User: How can a nanobody grip a surface where acidic side chains surround exposed hydrophobic ones? The target is a C-type lysozyme inhibitor domain-containing protein from Neisseriaceae.

Target sequence: MKHIASILLLALGMTAQATYAAPAKDLPLDDTNCIAQPLTVKRGETYHFRNTAGNVVLTIRPVSPDIIVKGPDGKRIALEKGTDIENGDGFSFADLDRKGRYSITFPRAGKVEQLCVNAAG

Starting nanobody: QLQLVESGGGLVQAGGSMRLSCAASGFVTVIPAGWHRQAPGKQRELVAKINGDSTLYDDSVKGRFTISRDNTKNTVYLQMNSLKVEDTAVYYCAALIRAGGELGWYWGQGTQVTVSS

This is the structural model for those sequences.
């Protein structure tokens, strides 16, 4: 009884520590490196993904020029606007050329309808 | 002037097979690509997509349809087997294409696939 209770308290302590030092959220990418369904984000929320391919194109719908993308060196990568002839709104994109861990911060709450990490050819 | 040109559609009996092709014109780089379809009175829906070596299929076509591409021809294919009447739709090719310094999503004109019982 005392040893079981001690194990339970350690487990609770570990979960509490994980809660206070919440791990970075990973983008919920499917097998084609896109979000499987629209993603609801909160103000200031940050997600991460790993670029293992090197040369990729990040695309985001709807157009979101205020989203903050940072590369493995922590520097911000500017978003550009791509065109979609069928839909007049287009999309935001960034060319990413370094392998490693990237972050995406959403300064405003909202809904990301599409987000993909596209292999360059 | 850049165009996606679809081909291969038409009339086929249920249980039959058909192969759709989608070719990009010009000196361009096709990055990911996909096939969508739109049946009368319905919204356009994703059927299959390819991104690098990875593929993904709508549950209604898994095991029957295969997306592939030939990078040397800038062409994407949809092999459709065991066709059903409910596969009847206009099929659209879409791709993320870099041409020169510009990046854009391009859509083909659509090709009709009609599956008769």
């Amino acid at each position: 009884m005392k040893h079981i209770a001690s194990i339970l308290l350690l487990a609770l302590g570990m979960t509490a520590q994980a809660t206070y030092a919440a791990p970075a959220k990973d983008l919920p990418l499917d097998d084609t490196n896109c979000i499987a369904q629209p993603l609801t984000v909160k103000r200031g929320e940050t997600y991460h993904f790993r670029n293992t391919a090197g040369n990729v194109v990040l695309t985001i719908r709807p157009v979101s020029p205020d989203i903050i993308v940072k590369g493995p060196d922590g520097k911000r990568i500017a978003l550009e606007k791509g065109t979609d002839i069928e839909n007049g709104d287009g999309f935001s994109f960034a060319d990413l050329d370094r392998k490693g861990r990237y972050s995406i911060t959403f300064p405003r709450a909202g809904k990301v309808e599409q987000l993909c990490v596209n292999a360059a050819g | 002037q850049l165009q996606l040109v679809e081909s291969g559609g038409g009339l086929v009996q249920a249980g039959g097979s058909m192969r759709l092709s989608c070719a990009a014109s010009g000196f361009v780089t096709v990055i990911p690509a996909g096939w969508h379809r739109q049946a009368p009175g319905k919204q356009r829906e994703l059927v299959a997509k390819i991104n690098g070596d990875s593929t993904l299929y709508d549950d209604s076509v898994k095991g029957r349809f295969t997306i592939s591409r030939d990078n040397t021809k800038n062409t994407v294919y949809l092999q459709m087997n065991s066709l059903k009447v409910e596969d009847t739709a206009v099929y659209y090719c879409a791709a993320l294409i870099r041409a020169g310094g510009e990046l854009g999503w391009y859509w083909g004109q659509g090709t009709q696939v009609t599956v008769s019982s």

Model: It has to cover nonpolar surface without stranding charged groups away from water. All the structures and binding effects here are computed predictions, not laboratory measurements. Numbering runs sequentially along each chain, without an antibody scheme, and mutations are always in the binder.

User: What does V30->S do? This CDR1 valine has no stable target contact.

Model: Predicted binding is essentially unchanged, so valine stays. Serine only grazes target A119, A120 and G121, probably too lightly to matter.

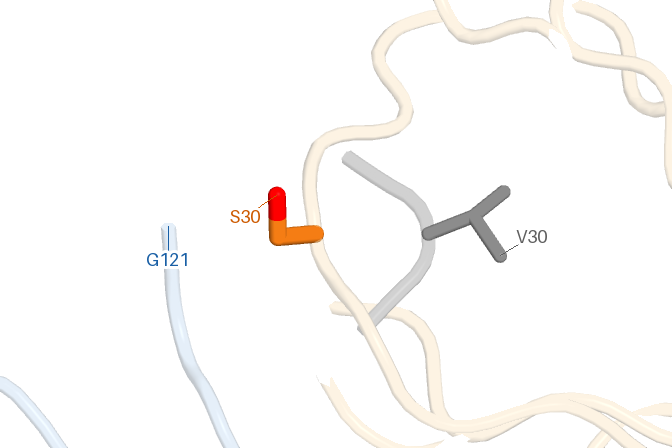
V30->S near target G121, with the old side chain overlaid in gray, the new one orange and the target blue. These views use one predicted model apiece and draw its polar contacts as dashes; the description keeps to bonds found in a majority of the models.

User: And L96->N in CDR3, where leucine rests against target F91 and N118?

Model: This candidate is predicted to diminish binding sharply and is dropped. No reliable pose emerges, but a shorter, polar side chain plausibly makes a poor partner for the phenylalanine ring.

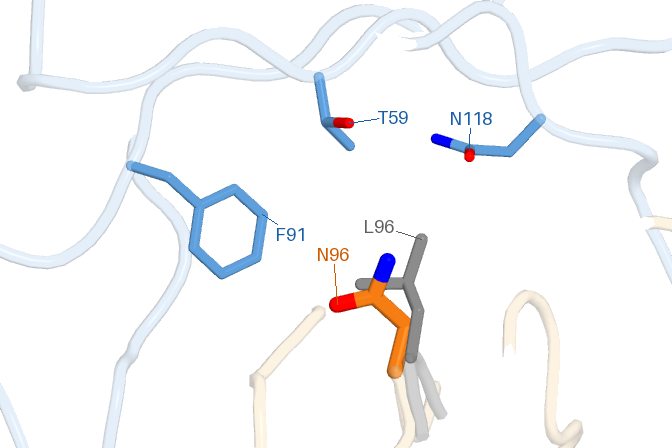
L96->N with target T59, F91 and N118.

User: Binder I31, in CDR1, touches target N118 and A120. What about I31->L?

Model: It is predicted to boost binding, making this the best design so far. Leucine keeps only the A120 contact, so the contacts alone do not explain the gain. Branching farther from the backbone may suit the loop.

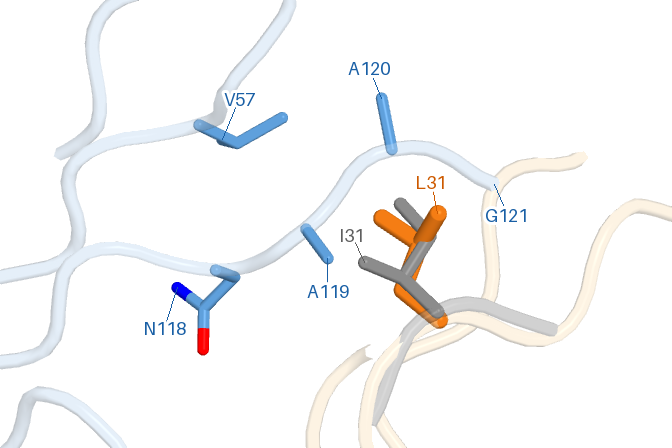
I31->L beside target V57, N118 and A120.

User: How does W105->R fare? This CDR3 tryptophan lies against target D84 and shares a backbone hydrogen bond with target T83.

Model: Predicted binding diminishes greatly, and tryptophan stays. The arginine candidate cannot be placed with confidence. The broad ring may provide support that a positive charge cannot replace, even near an acid.

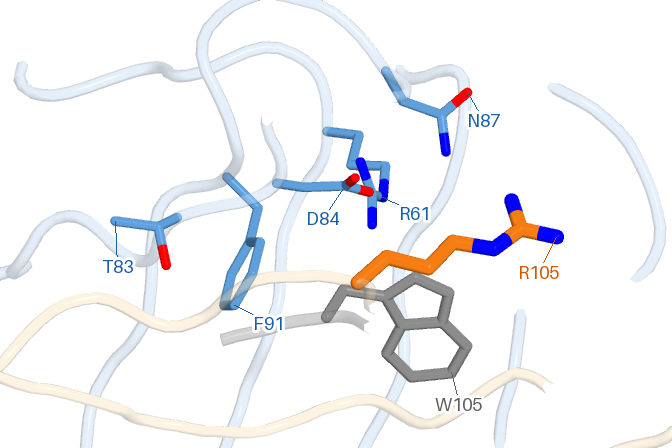
W105->R overlaid on the earlier pose, with target T83, D84 and F91.

User: What if L31->R replaces the leucine touching target A120?

Model: That is predicted to diminish binding, so leucine remains. Arginine contacts target G121, and binder W107 gains a hydrogen bond to target D84. These apparently fail to make up for the lost nonpolar fit.

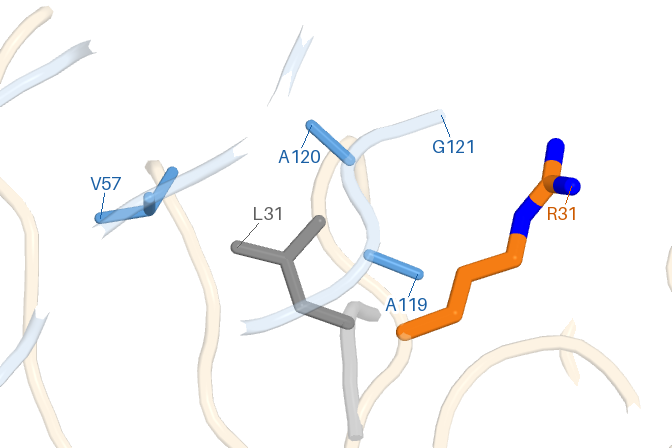
L31->R near target A120 and G121.

User: In CDR3, R98 forms a salt bridge with target D95. What follows from R98->N?

Model: Binding is predicted to diminish steeply, and the mutation is discarded. The pose is uncertain, though a short, neutral asparagine could not preserve the salt bridge, which likely explains the loss.

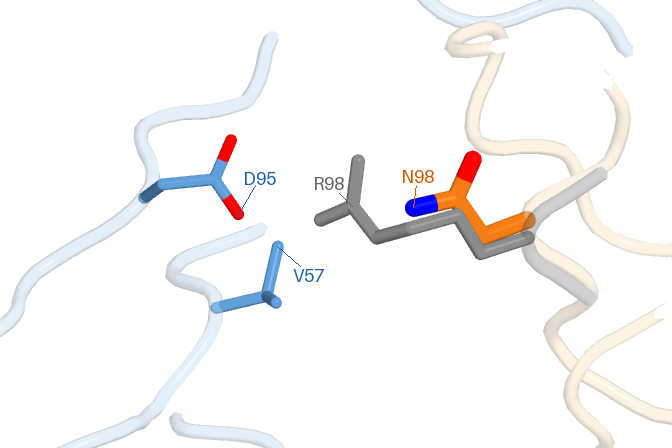
R98->N overlaid on the earlier pose, with target V57 and D95.

User: And P32->A, at the CDR1 proline that sits against target N118?

Model: The prediction is a boost to binding, so A32 joins L31 in the best design so far. Alanine hardly reaches N118, but binder L31 now meets target V57. Removing the proline ring may let the loop settle closer to that valine.

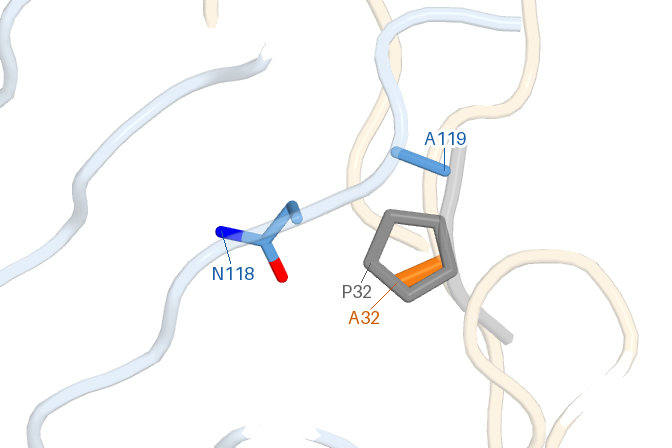
P32->A beside target N118 and A119.

User: What does L96->Q do to the leucine's contacts with target F91 and N118?

Model: It is predicted to diminish binding and is not kept. Glutamine hydrogen-bonds to target T59 and N118, while binder A32 and N51 also gain contacts with N118. The F91 contact disappears, however, suggesting that covering the ring is worth more than these polar bonds.

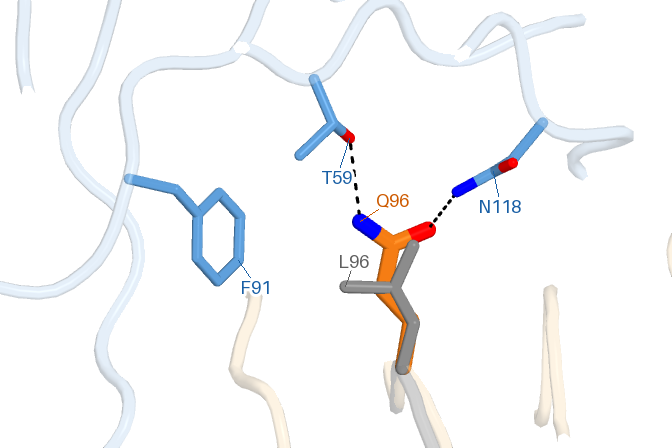
L96->Q among target T59, F91 and N118.

User: Suppose R98->L replaces the arginine paired with target D95?

Model: Expect greatly diminished binding, so arginine stays. Leucine finds no lasting target contact, presumably because a hydrocarbon offers the carboxylate neither charge nor hydrogen bonds.

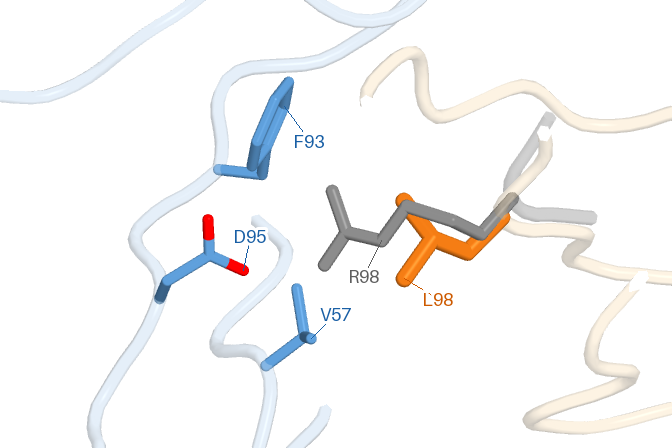
R98->L with target V57, F93 and D95.

User: Binder L31 now touches both target V57 and A120. How does L31->R do alongside A32?

Model: Here it is predicted to diminish binding severely, and leucine is retained. Arginine keeps V57 but loses A120, while binder N71 gains a hydrogen bond to the backbone of target G121. The penalty may be larger than before because leucine now has a better fit to lose.

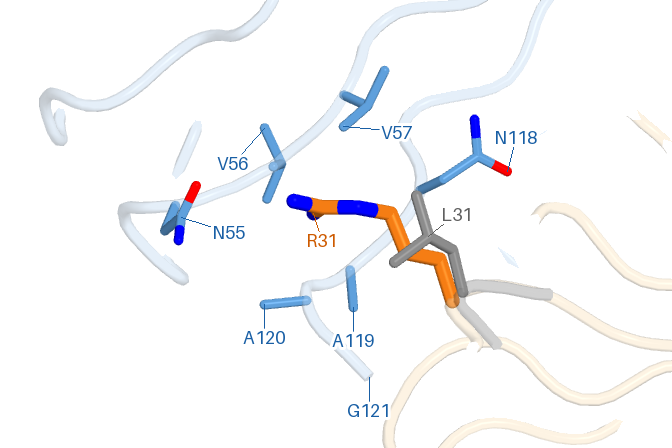
L31->R near target V57, A120 and G121.

User: In CDR2, N51 hydrogen-bonds to the backbone of target T32, V117 and A119, and lies against T32 and N118. What about N51->S?

Model: Predicted binding diminishes, so asparagine stays. Serine bonds to target N118 instead, binder L96 loses its N118 contact, and binder W105 gains a backbone bond with target I85. Serine seems too short to bridge the target's loop and strand as the amide does.

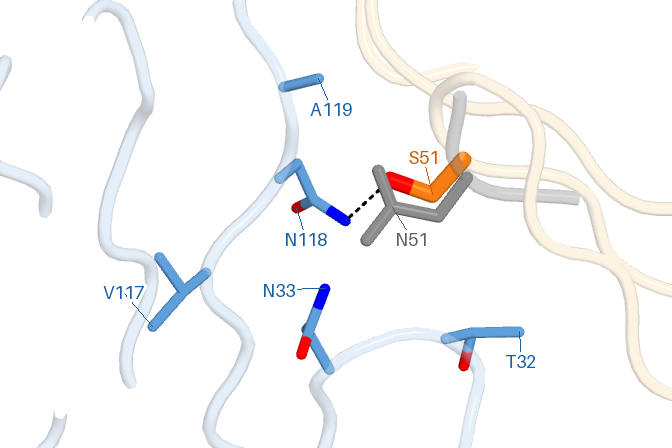
N51->S with target T32, V117, N118 and A119.

User: And R98->E, at the salt bridge to target D95?

Model: This mutation is predicted to diminish binding strongly and is set aside. Glutamate puts a negative charge close to D95, probably turning attraction into repulsion.

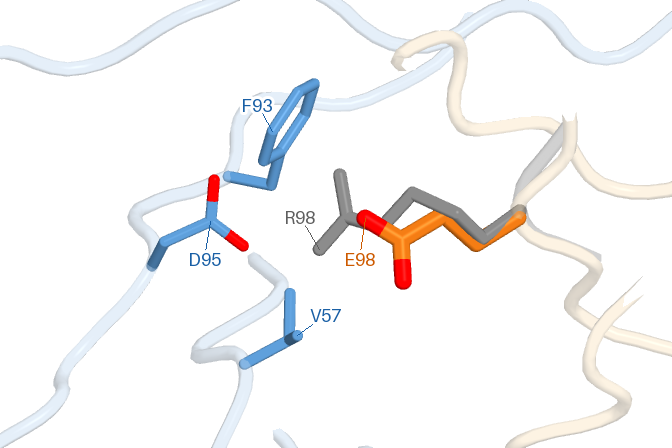
R98->E near target V57, F93 and D95.

User: Binder A32 only brushes target N118. What happens with A32->K?

Model: Binding is expected to diminish sharply, leaving alanine in place. Lysine hydrogen-bonds to N118, but binder W105 loses contact with target F91. Accommodating a long, charged side chain may disturb packing elsewhere.

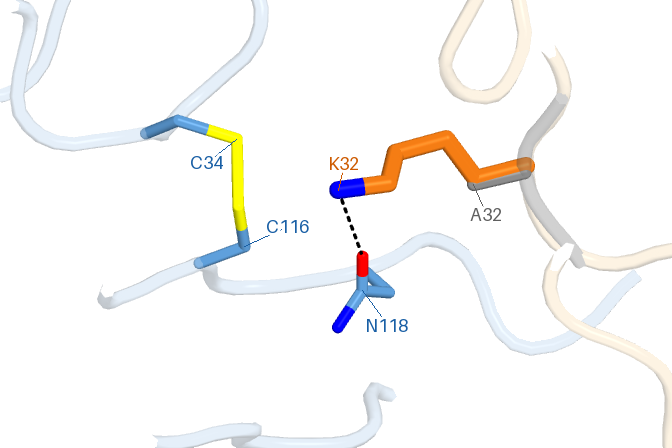
A32->K beside target C34, C116 and N118.

User: What of S54->G? This CDR2 serine bonds to the backbone of target D31 and rests on target T32.

Model: Glycine is predicted to boost binding, joining L31 and A32 in the best design so far. It only skims D31 and T32, so direct contacts do not account for the gain. It may permit a more comfortable backbone turn.

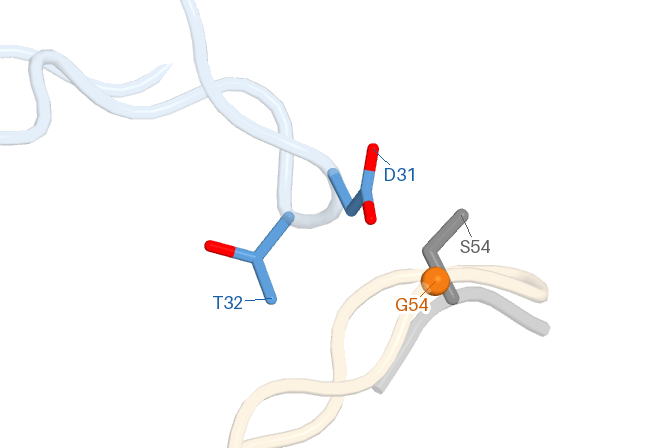
S54->G next to target D31 and T32.

User: How about R98->Y, changing the charged partner of target D95 to an aromatic residue?

Model: Predicted binding is greatly diminished, so arginine carries forward. Tyrosine contacts target V57 and D95 and hydrogen-bonds to the latter, but a neutral hydroxyl appears to be no substitute for the positive charge.

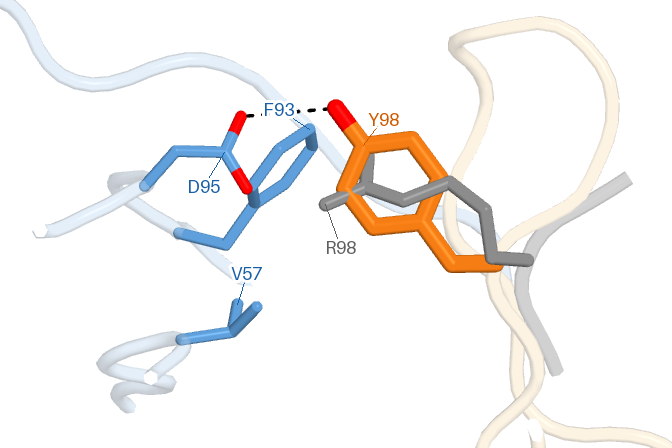
R98->Y with target V57, F93 and D95.

User: Binder L31 now nestles against target V57, A119 and A120. What does L31->I do?

Model: The reversal is predicted to diminish binding, and leucine stays. Isoleucine touches target N118 instead, while binder N51 trades its bond to the target A119 backbone for one to N118. Since the two side chains are isomers, shape is the likely cause.

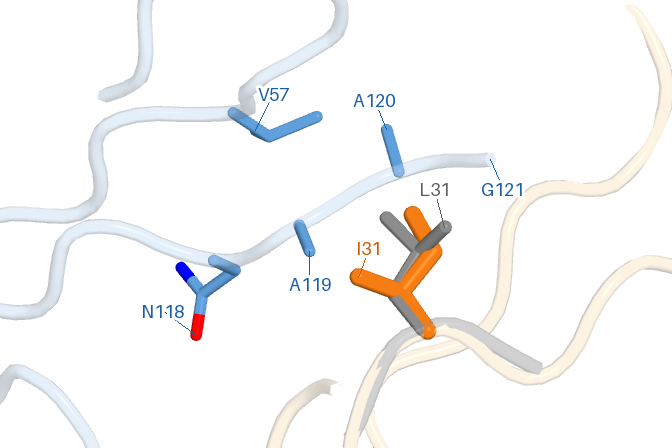
L31->I among target V57, N118, A119 and A120.

User: Which design comes out best overall?

Model: The one carrying I31->L/P32->A/S54->G, a combination predicted to boost binding greatly over the start, with a confidently modelled interface.

Its sequence: QLQLVESGGGLVQAGGSMRLSCAASGFVTVLAAGWHRQAPGKQRELVAKINGDGTLYDDSVKGRFTISRDNTKNTVYLQMNSLKVEDTAVYYCAALIRAGGELGWYWGQGTQVTVSS

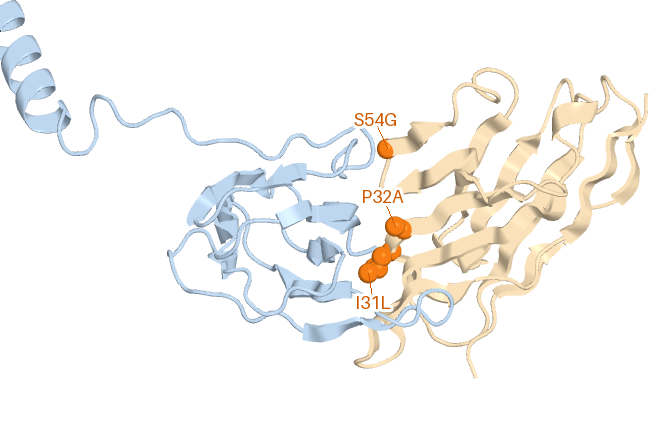
The final complex, with the target pale blue, the binder pale orange and I31->L/P32->A/S54->G marked by orange spheres.

User: What does this target want from a binder?

Model: The predictions favor positive charges paired with particular target acids. Binder R98 with target D95 is the clearest case, as polar, aliphatic, aromatic and acidic replacements all fare far worse. Binder R44 and K49 pair with target E86 and D30, respectively, though no candidate tests them.

They also favor nonpolar cover: binder L96 and W105 on target F91, the untested L103 on F91 and F93, and L31 on V57, A119 and A120. Binder N51 supplies an amide that bonds to the target backbone, while L103 and W105 pair their backbones with target T83. Small residues suit binder positions 32 and 54, alanine and glycine respectively, despite making little contact.

The predictions argue against arginine at binder 31 or 105, lysine at 32, serine at 51 and polar amides at 96. Avoid trading a salt bridge or well-fitted hydrophobic contact for a new hydrogen bond.